Variants of a nanobody against a YlxR domain-containing protein

Our target is a YlxR domain-containing protein from Poribacteria bacterium: MKLLKDVIRTCIGCRGKFSQKTLLRFVCQKNETLRIDNRRRLHGRGAYVCRSQPCIQKAFKAPRRINSLLRVQLTNEVIEPFEKVLLQWTEKSAGTTGKKEELS

The starting nanobody, numbered straight along its chain rather than by an antibody scheme: EVQLVESGGGVVQPGGSLRLSCAASGFTISDSYMYWYRQAAGIERELIAAITSSGRISYVDSVKGRFTISRDNSENTMYLQMNSLRAEDTGLYYCATLRELNEYTLRLYWGQGTLVTVSS

Backbone model:
Amino acid sequence: MKLLKDVIRTCIGCRGKFSQKTLLRFVCQKNETLRIDNRRRLHGRGAYVCRSQPCIQKAFKAPRRINSLLRVQLTNEVIEPFEKVLLQWTEKSAGTTGKKEELS
Amino acid sequence: EVQLVESGGGVVQPGGSLRLSCAASGFTISDSYMYWYRQAAGIERELIAAITSSGRISYVDSVKGRFTISRDNSENTMYLQMNSLRAEDTGLYYCATLRELNEYTLRLYWGQGTLVTVSS
């Protein structure tokens, strides 16, 4: 059993501070690929948001902040479709906590 | 395989017009987010026009009223009609599409670009 606490991160939606294990991480690779990083294995800058619809929706009303955190220059027209990906993933994961490779 | 091929670039006088084409293969454009970007020398690529999967169109302010994005779903081809061209419009023009690779990944795909030069 580990005695150390997990890293604390800020949800970009509600701006609350939580263990990164309770947050959803996403990254943008090569300024082209937006990806959920639920196992926190991808390199680079990540953004964190609560696994909840209100927080995700609030975060995506401020796309400049997302670009700044990820150090990318994506337009709203690219970022907005990714909001749907996060919402769909969050809805699916809430109903099937611990689900494995069937998500792919 | 997803492929985007731009054509229609060239040299044109200020005030002139060009029509760019983006032929898509490996996916159906009617269900896709489609974009036009441009890149001037020494500057990062900038979005100039978009069509969403639902058909909603948007433009950046600098091209509104001069450029028209459209698509022909039967030809699987997107177009950019560029009118009243200015020297500032010179650059490499790319079409792009945003694809869902799986439930947690979106990837932006690019064509190779077509060069537009506006000069007197």

Every structure and binding effect I describe is computed, not measured.

We begin with L98V+L106I+R107N, which is predicted to underperform the starting design. That design remains our template, the best so far, on which each candidate is built. In the binder's CDR3, L98 rests against target V78 and P81, L106 against P81, F82 and V85, and R107 against T33. The candidate has no reliable placement on the target, and I can't single out one change as the cause.

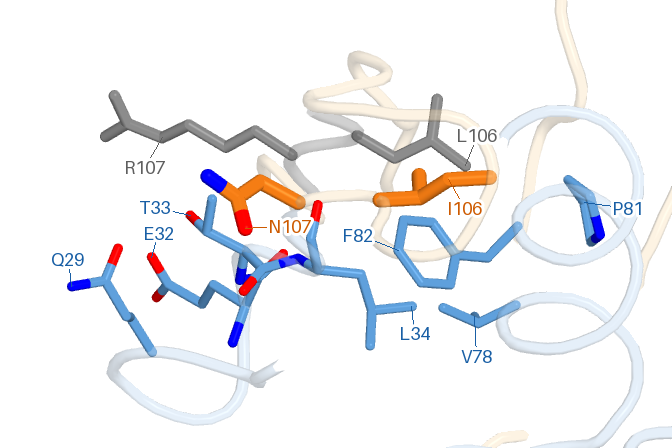
L106I and R107N, overlaid on the template's pose, with old side chains gray, new ones orange, and target residues including T33, L34 and F82 blue. Dashes in these pictures mark polar contacts in a single prediction; a bond that most other predictions lack is treated as absent in the text.

Given E103H+L106T+R107T, we would expect diminished binding. Binder E103 forms a salt bridge with target K92, which histidine cannot replace, while threonine at 106 offers a small polar group to a hydrophobic patch. Either could matter, as could shortening R107, but the modeled arrangement is too uncertain to say.

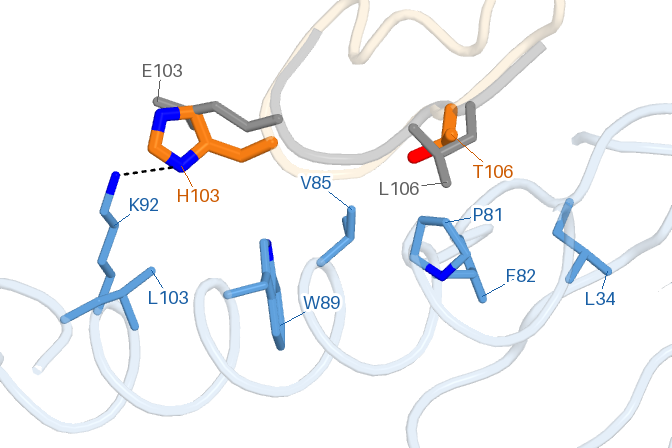
L106T and E103H, with target P81, F82, V85 and K92.

The interaction made by the Y35M variant loses predicted strength against the template. This CDR1 tyrosine lies against target E77 and V78 and hydrogen-bonds to the E77 backbone. No dependable complex emerges with methionine, plausibly because it has neither the ring nor the hydroxyl.

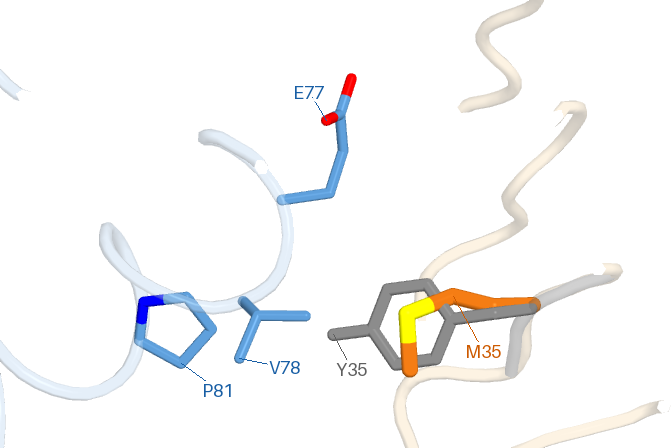
Y35M, overlaid on the template's pose beside target E77, V78 and P81.

Here's my read on L108D: probably a loss in predicted affinity. L108, in CDR3, leans on target E32, and their backbones share a hydrogen bond. Aspartate would put one negative charge beside another, so I suspect repulsion, though its position is unresolved.

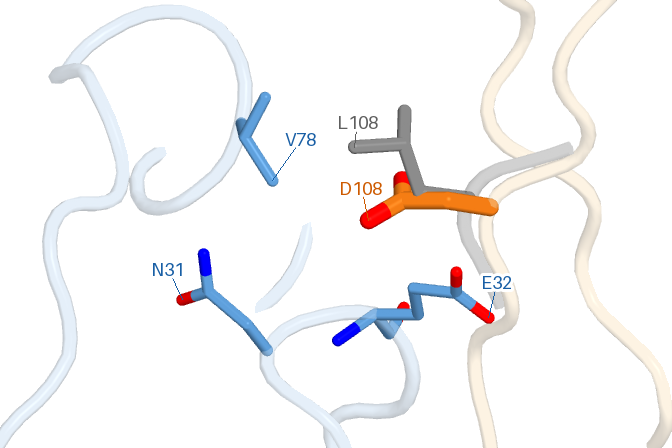
L108D, overlaid near target N31, E32 and V78.

When L98D+Y104S+R107S is modeled, the complex is destabilized. The binder takes on a charge where L98 meets nonpolar residues, loses the Y104 ring that touches target I36 and W89, and gives up the arginine beside T33. No clear binding mode remains to help separate these effects.

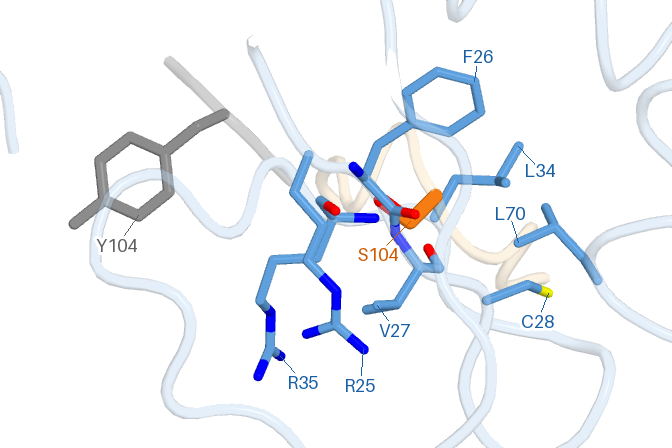
Y104S, overlaid with target residues including F26, L34 and R35.

The S58Y form of the binder is predicted to grip the target about as tightly as the template does. In CDR2, serine's hydrogen bond to target E77 gives way to tyrosine lying against the same residue. It looks like an even trade, and the template stays.

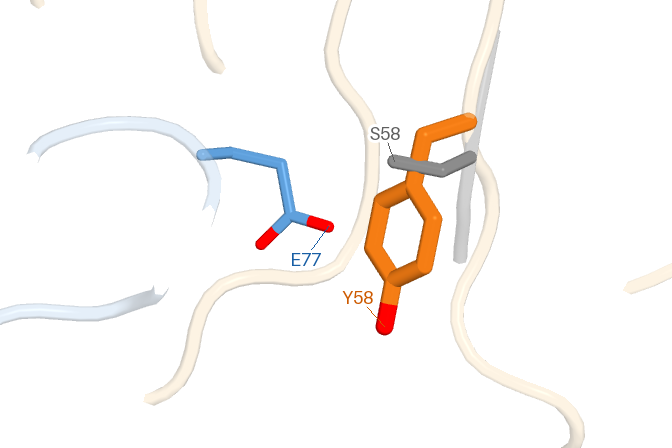
S58Y beside target E77.

Next is Y33I+Y35I+E103A, which underperforms the template in the prediction. It removes the CDR1 rings that meet target P81, E77 and V78, along with the charge that pairs with K92. The new contacts can't be established, and any of these losses could contribute.

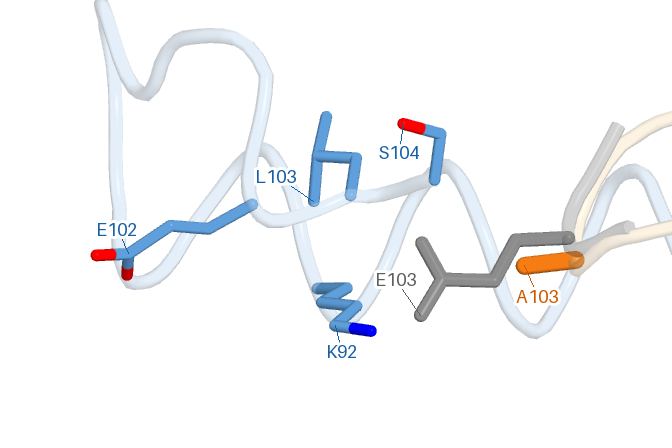
E103A, overlaid with target residues including K92.

Given L98I+L106I+L108F, binding is expected to diminish. These CDR3 positions all stay hydrophobic, yet the binder finds no convincing fit. Isoleucine branches closer to the backbone and phenylalanine is bulkier, so I infer that leucine's shape matters in at least one place.

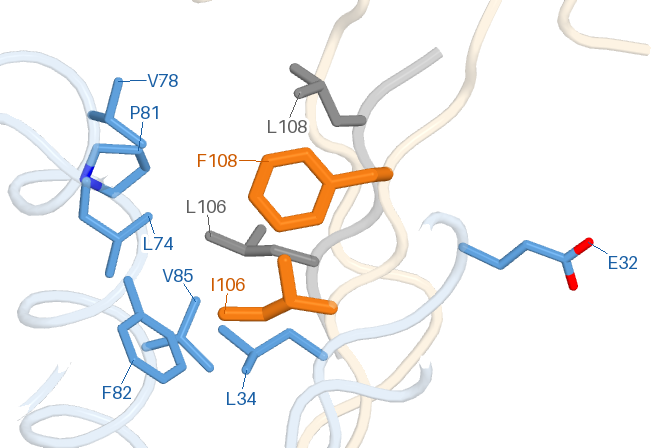
L106I and L108F, with target E32, L34, V78 and F82.

The interaction made by S58T gains predicted strength, and this candidate becomes the template. Serine hydrogen-bonds to target E77, whereas threonine only grazes it. The contacts don't explain the gain, but they suggest that this hydrogen bond is dispensable.

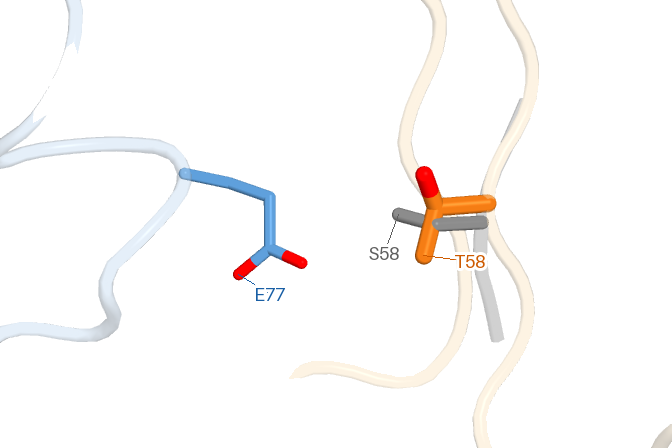
S58T beside target E77.

My read on L106K: probably a large loss in computed affinity. Binder L106 pairs its backbone with target L34 and sets its side chain among P81, F82 and V85. The lysine variant can't be placed with confidence, and burying a charge in that greasy patch would likely be costly.

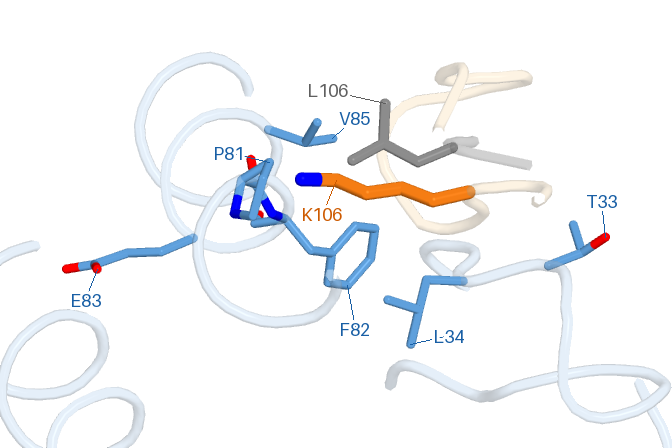
L106K, overlaid near target L34, P81, F82 and V85.

When T52Y is modeled, the complex is greatly stabilized. Threonine at this CDR2 position has no lasting contact with the target. Tyrosine lies against target E77 and hydrogen-bonds to E80, so its greater length seems to bring that helix within reach. Binder R107 loses its contact with target T33, apparently an affordable price. T52Y joins S58T in the template.

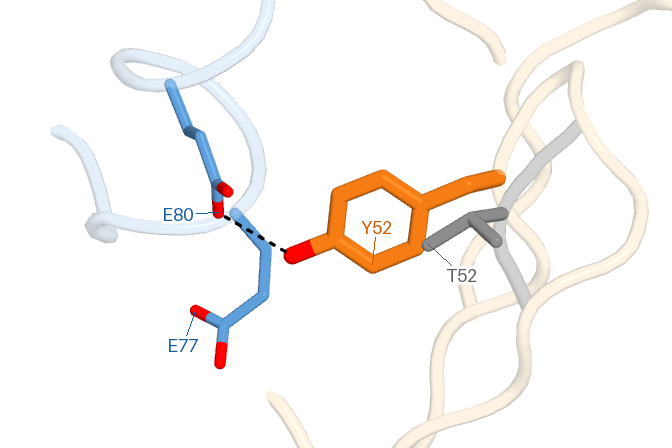
T52Y with target E77 and E80.

The Y52T+I57T+R99L form is predicted to grip far less tightly. Binder positions 57 in CDR2 and 99 in CDR3 make no consistent target contact before or after, while reverting 52 gives up E77 and E80. Since we have seen T52Y alone, the reversal is the likely cause, though the other changes may contribute.

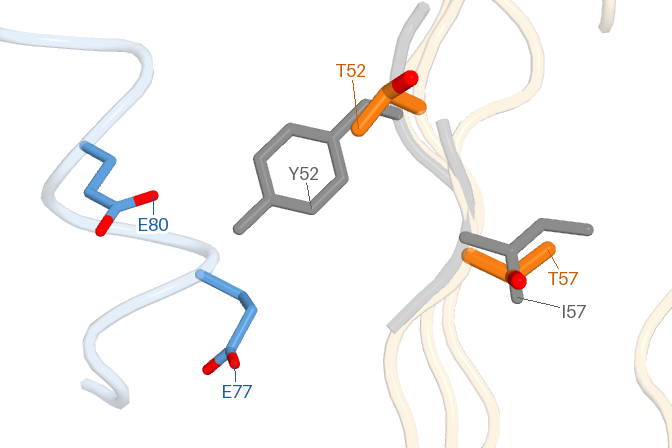
Y52T and I57T, with target E77 and E80.

Now S53D, which roughly matches the template in predicted binding. The CDR2 serine has no regular partner, and aspartate forms a salt bridge with target K84. Perhaps the cost of drawing those charges out of water cancels their attraction. The template is unchanged.

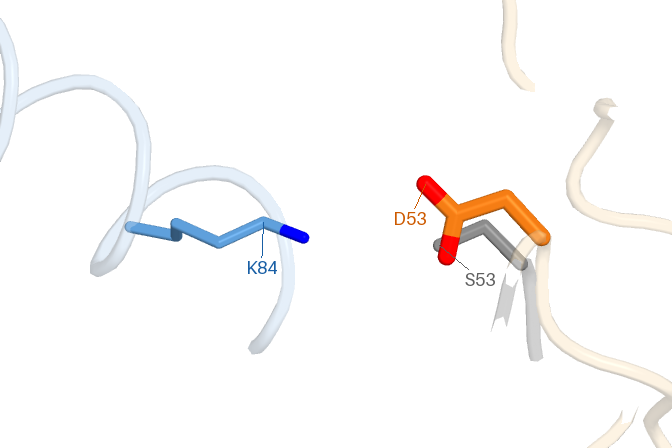
S53D beside target K84.

Given L108F, we would expect sharply diminished binding. In the current template, L108 fits against both target E32 and V78 while keeping its backbone bond to E32. A rigid ring may crowd that spot, although there is no trustworthy structure to show it.

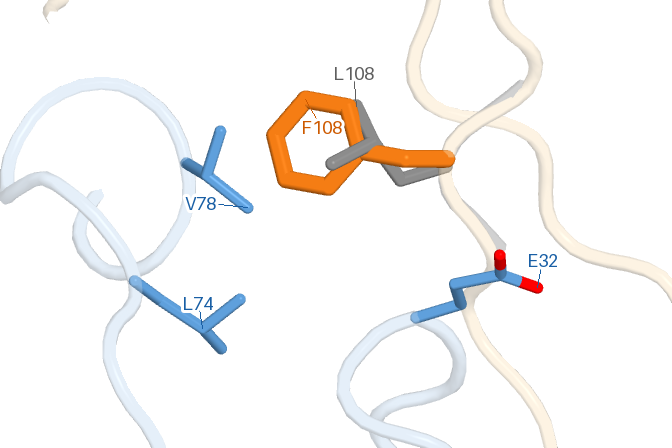
L108F, overlaid near target E32, L74 and V78.

The interaction made by Y35V loses a great deal of predicted strength, and its geometry is left uncertain. Valine cannot supply tyrosine's hydrogen bond to the target E77 backbone and has less surface to offer V78. As with methionine, being hydrophobic doesn't appear to be enough.

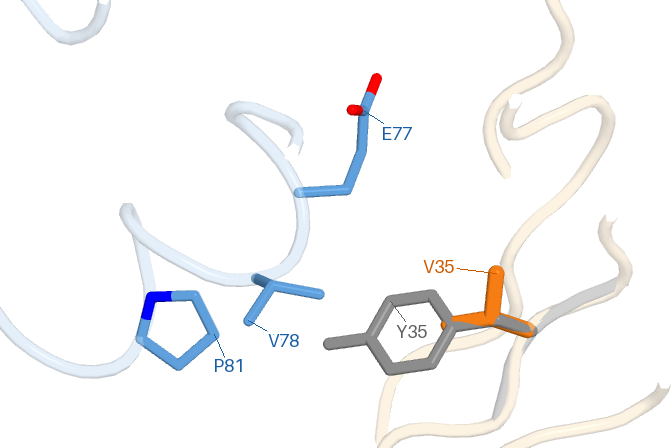
Y35V, overlaid beside target E77, V78 and P81.

Here's my read on S53D+E100P+Y104E: probably a gain in predicted affinity. Binder Y104 sits against target R35 and I36. Glutamate keeps the backbone bond to I36, rests against I36 and W89, and adds a hydrogen bond to W89, whose ring NH is a natural partner for a carboxylate. D53 only brushes target K84 here. Position 100 has no persistent contact either way, though proline may stiffen CDR3. I can't assign the credit to one change, and all three enter the template.

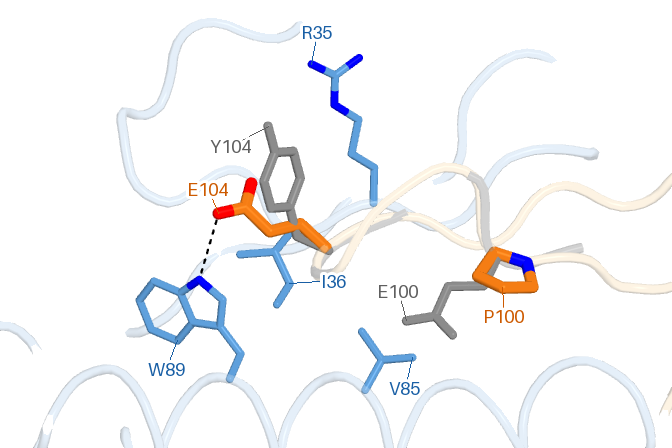
Y104E and E100P, with target R35, I36, V85 and W89.

When Y35I+R56K+L106F is modeled, the complex is strongly destabilized. The binder loses the Y35 hydroxyl, shortens the CDR2 arginine that forms a salt bridge with target E80, and brings a larger side chain to P81, F82 and V85. With no credible arrangement to inspect, the blame can't be divided.

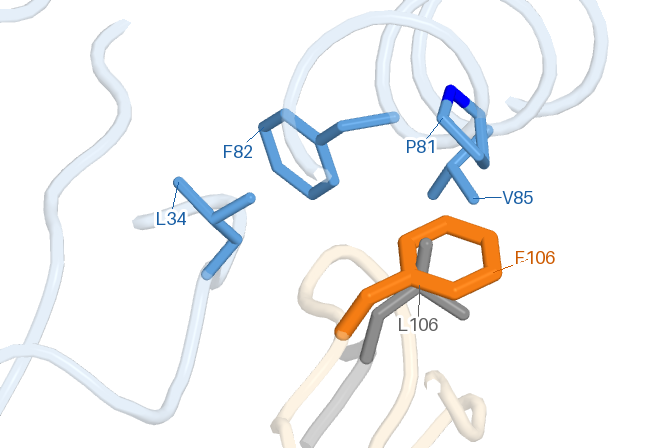
L106F, overlaid near target L34, P81, F82 and V85.

The best design overall carries T52Y+S53D+S58T+E100P+Y104E. Its interface is modeled with confidence, and it is predicted to bind far better than the start.

Here is its sequence: EVQLVESGGGVVQPGGSLRLSCAASGFTISDSYMYWYRQAAGIERELIAAIYDSGRITYVDSVKGRFTISRDNSENTMYLQMNSLRAEDTGLYYCATLRPLNEETLRLYWGQGTLVTVSS

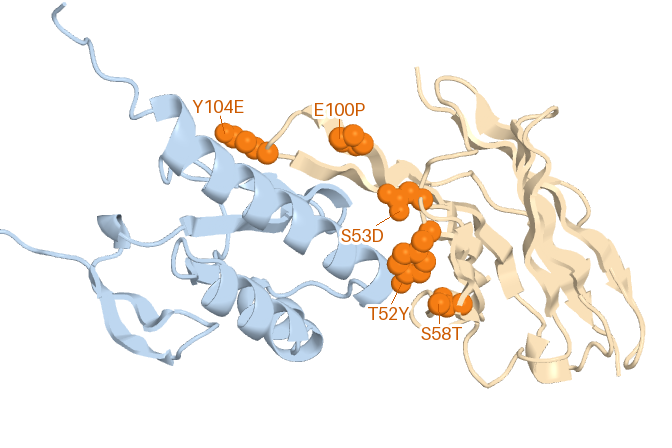
The whole final complex, with the target pale blue, the binder pale orange, and side chains that differ from the start as orange spheres.

So what does this target want from a binder? Along its helix, the predictions favor tyrosines at binder positions 35 and 52, each combining a ring against target E77 with a hydrogen bond. They favor keeping leucines at 98, 106 and 108 over target V78, P81, F82 and V85, although 98 is never changed alone. The binder backbone at 104, 106 and 108 pairs with the target strand at I36, L34 and E32.

Around that core, the best design has salt bridges from binder R56 to target E80 and from binder E103 to target K92. The predictions also favor threonine at binder position 58, and glutamate at 104 in the company of D53 and P100. They argue against lysine at 106, aspartate or phenylalanine at 108, and methionine or valine at 35. And as S53D alone shows, an extra salt bridge need not improve predicted binding.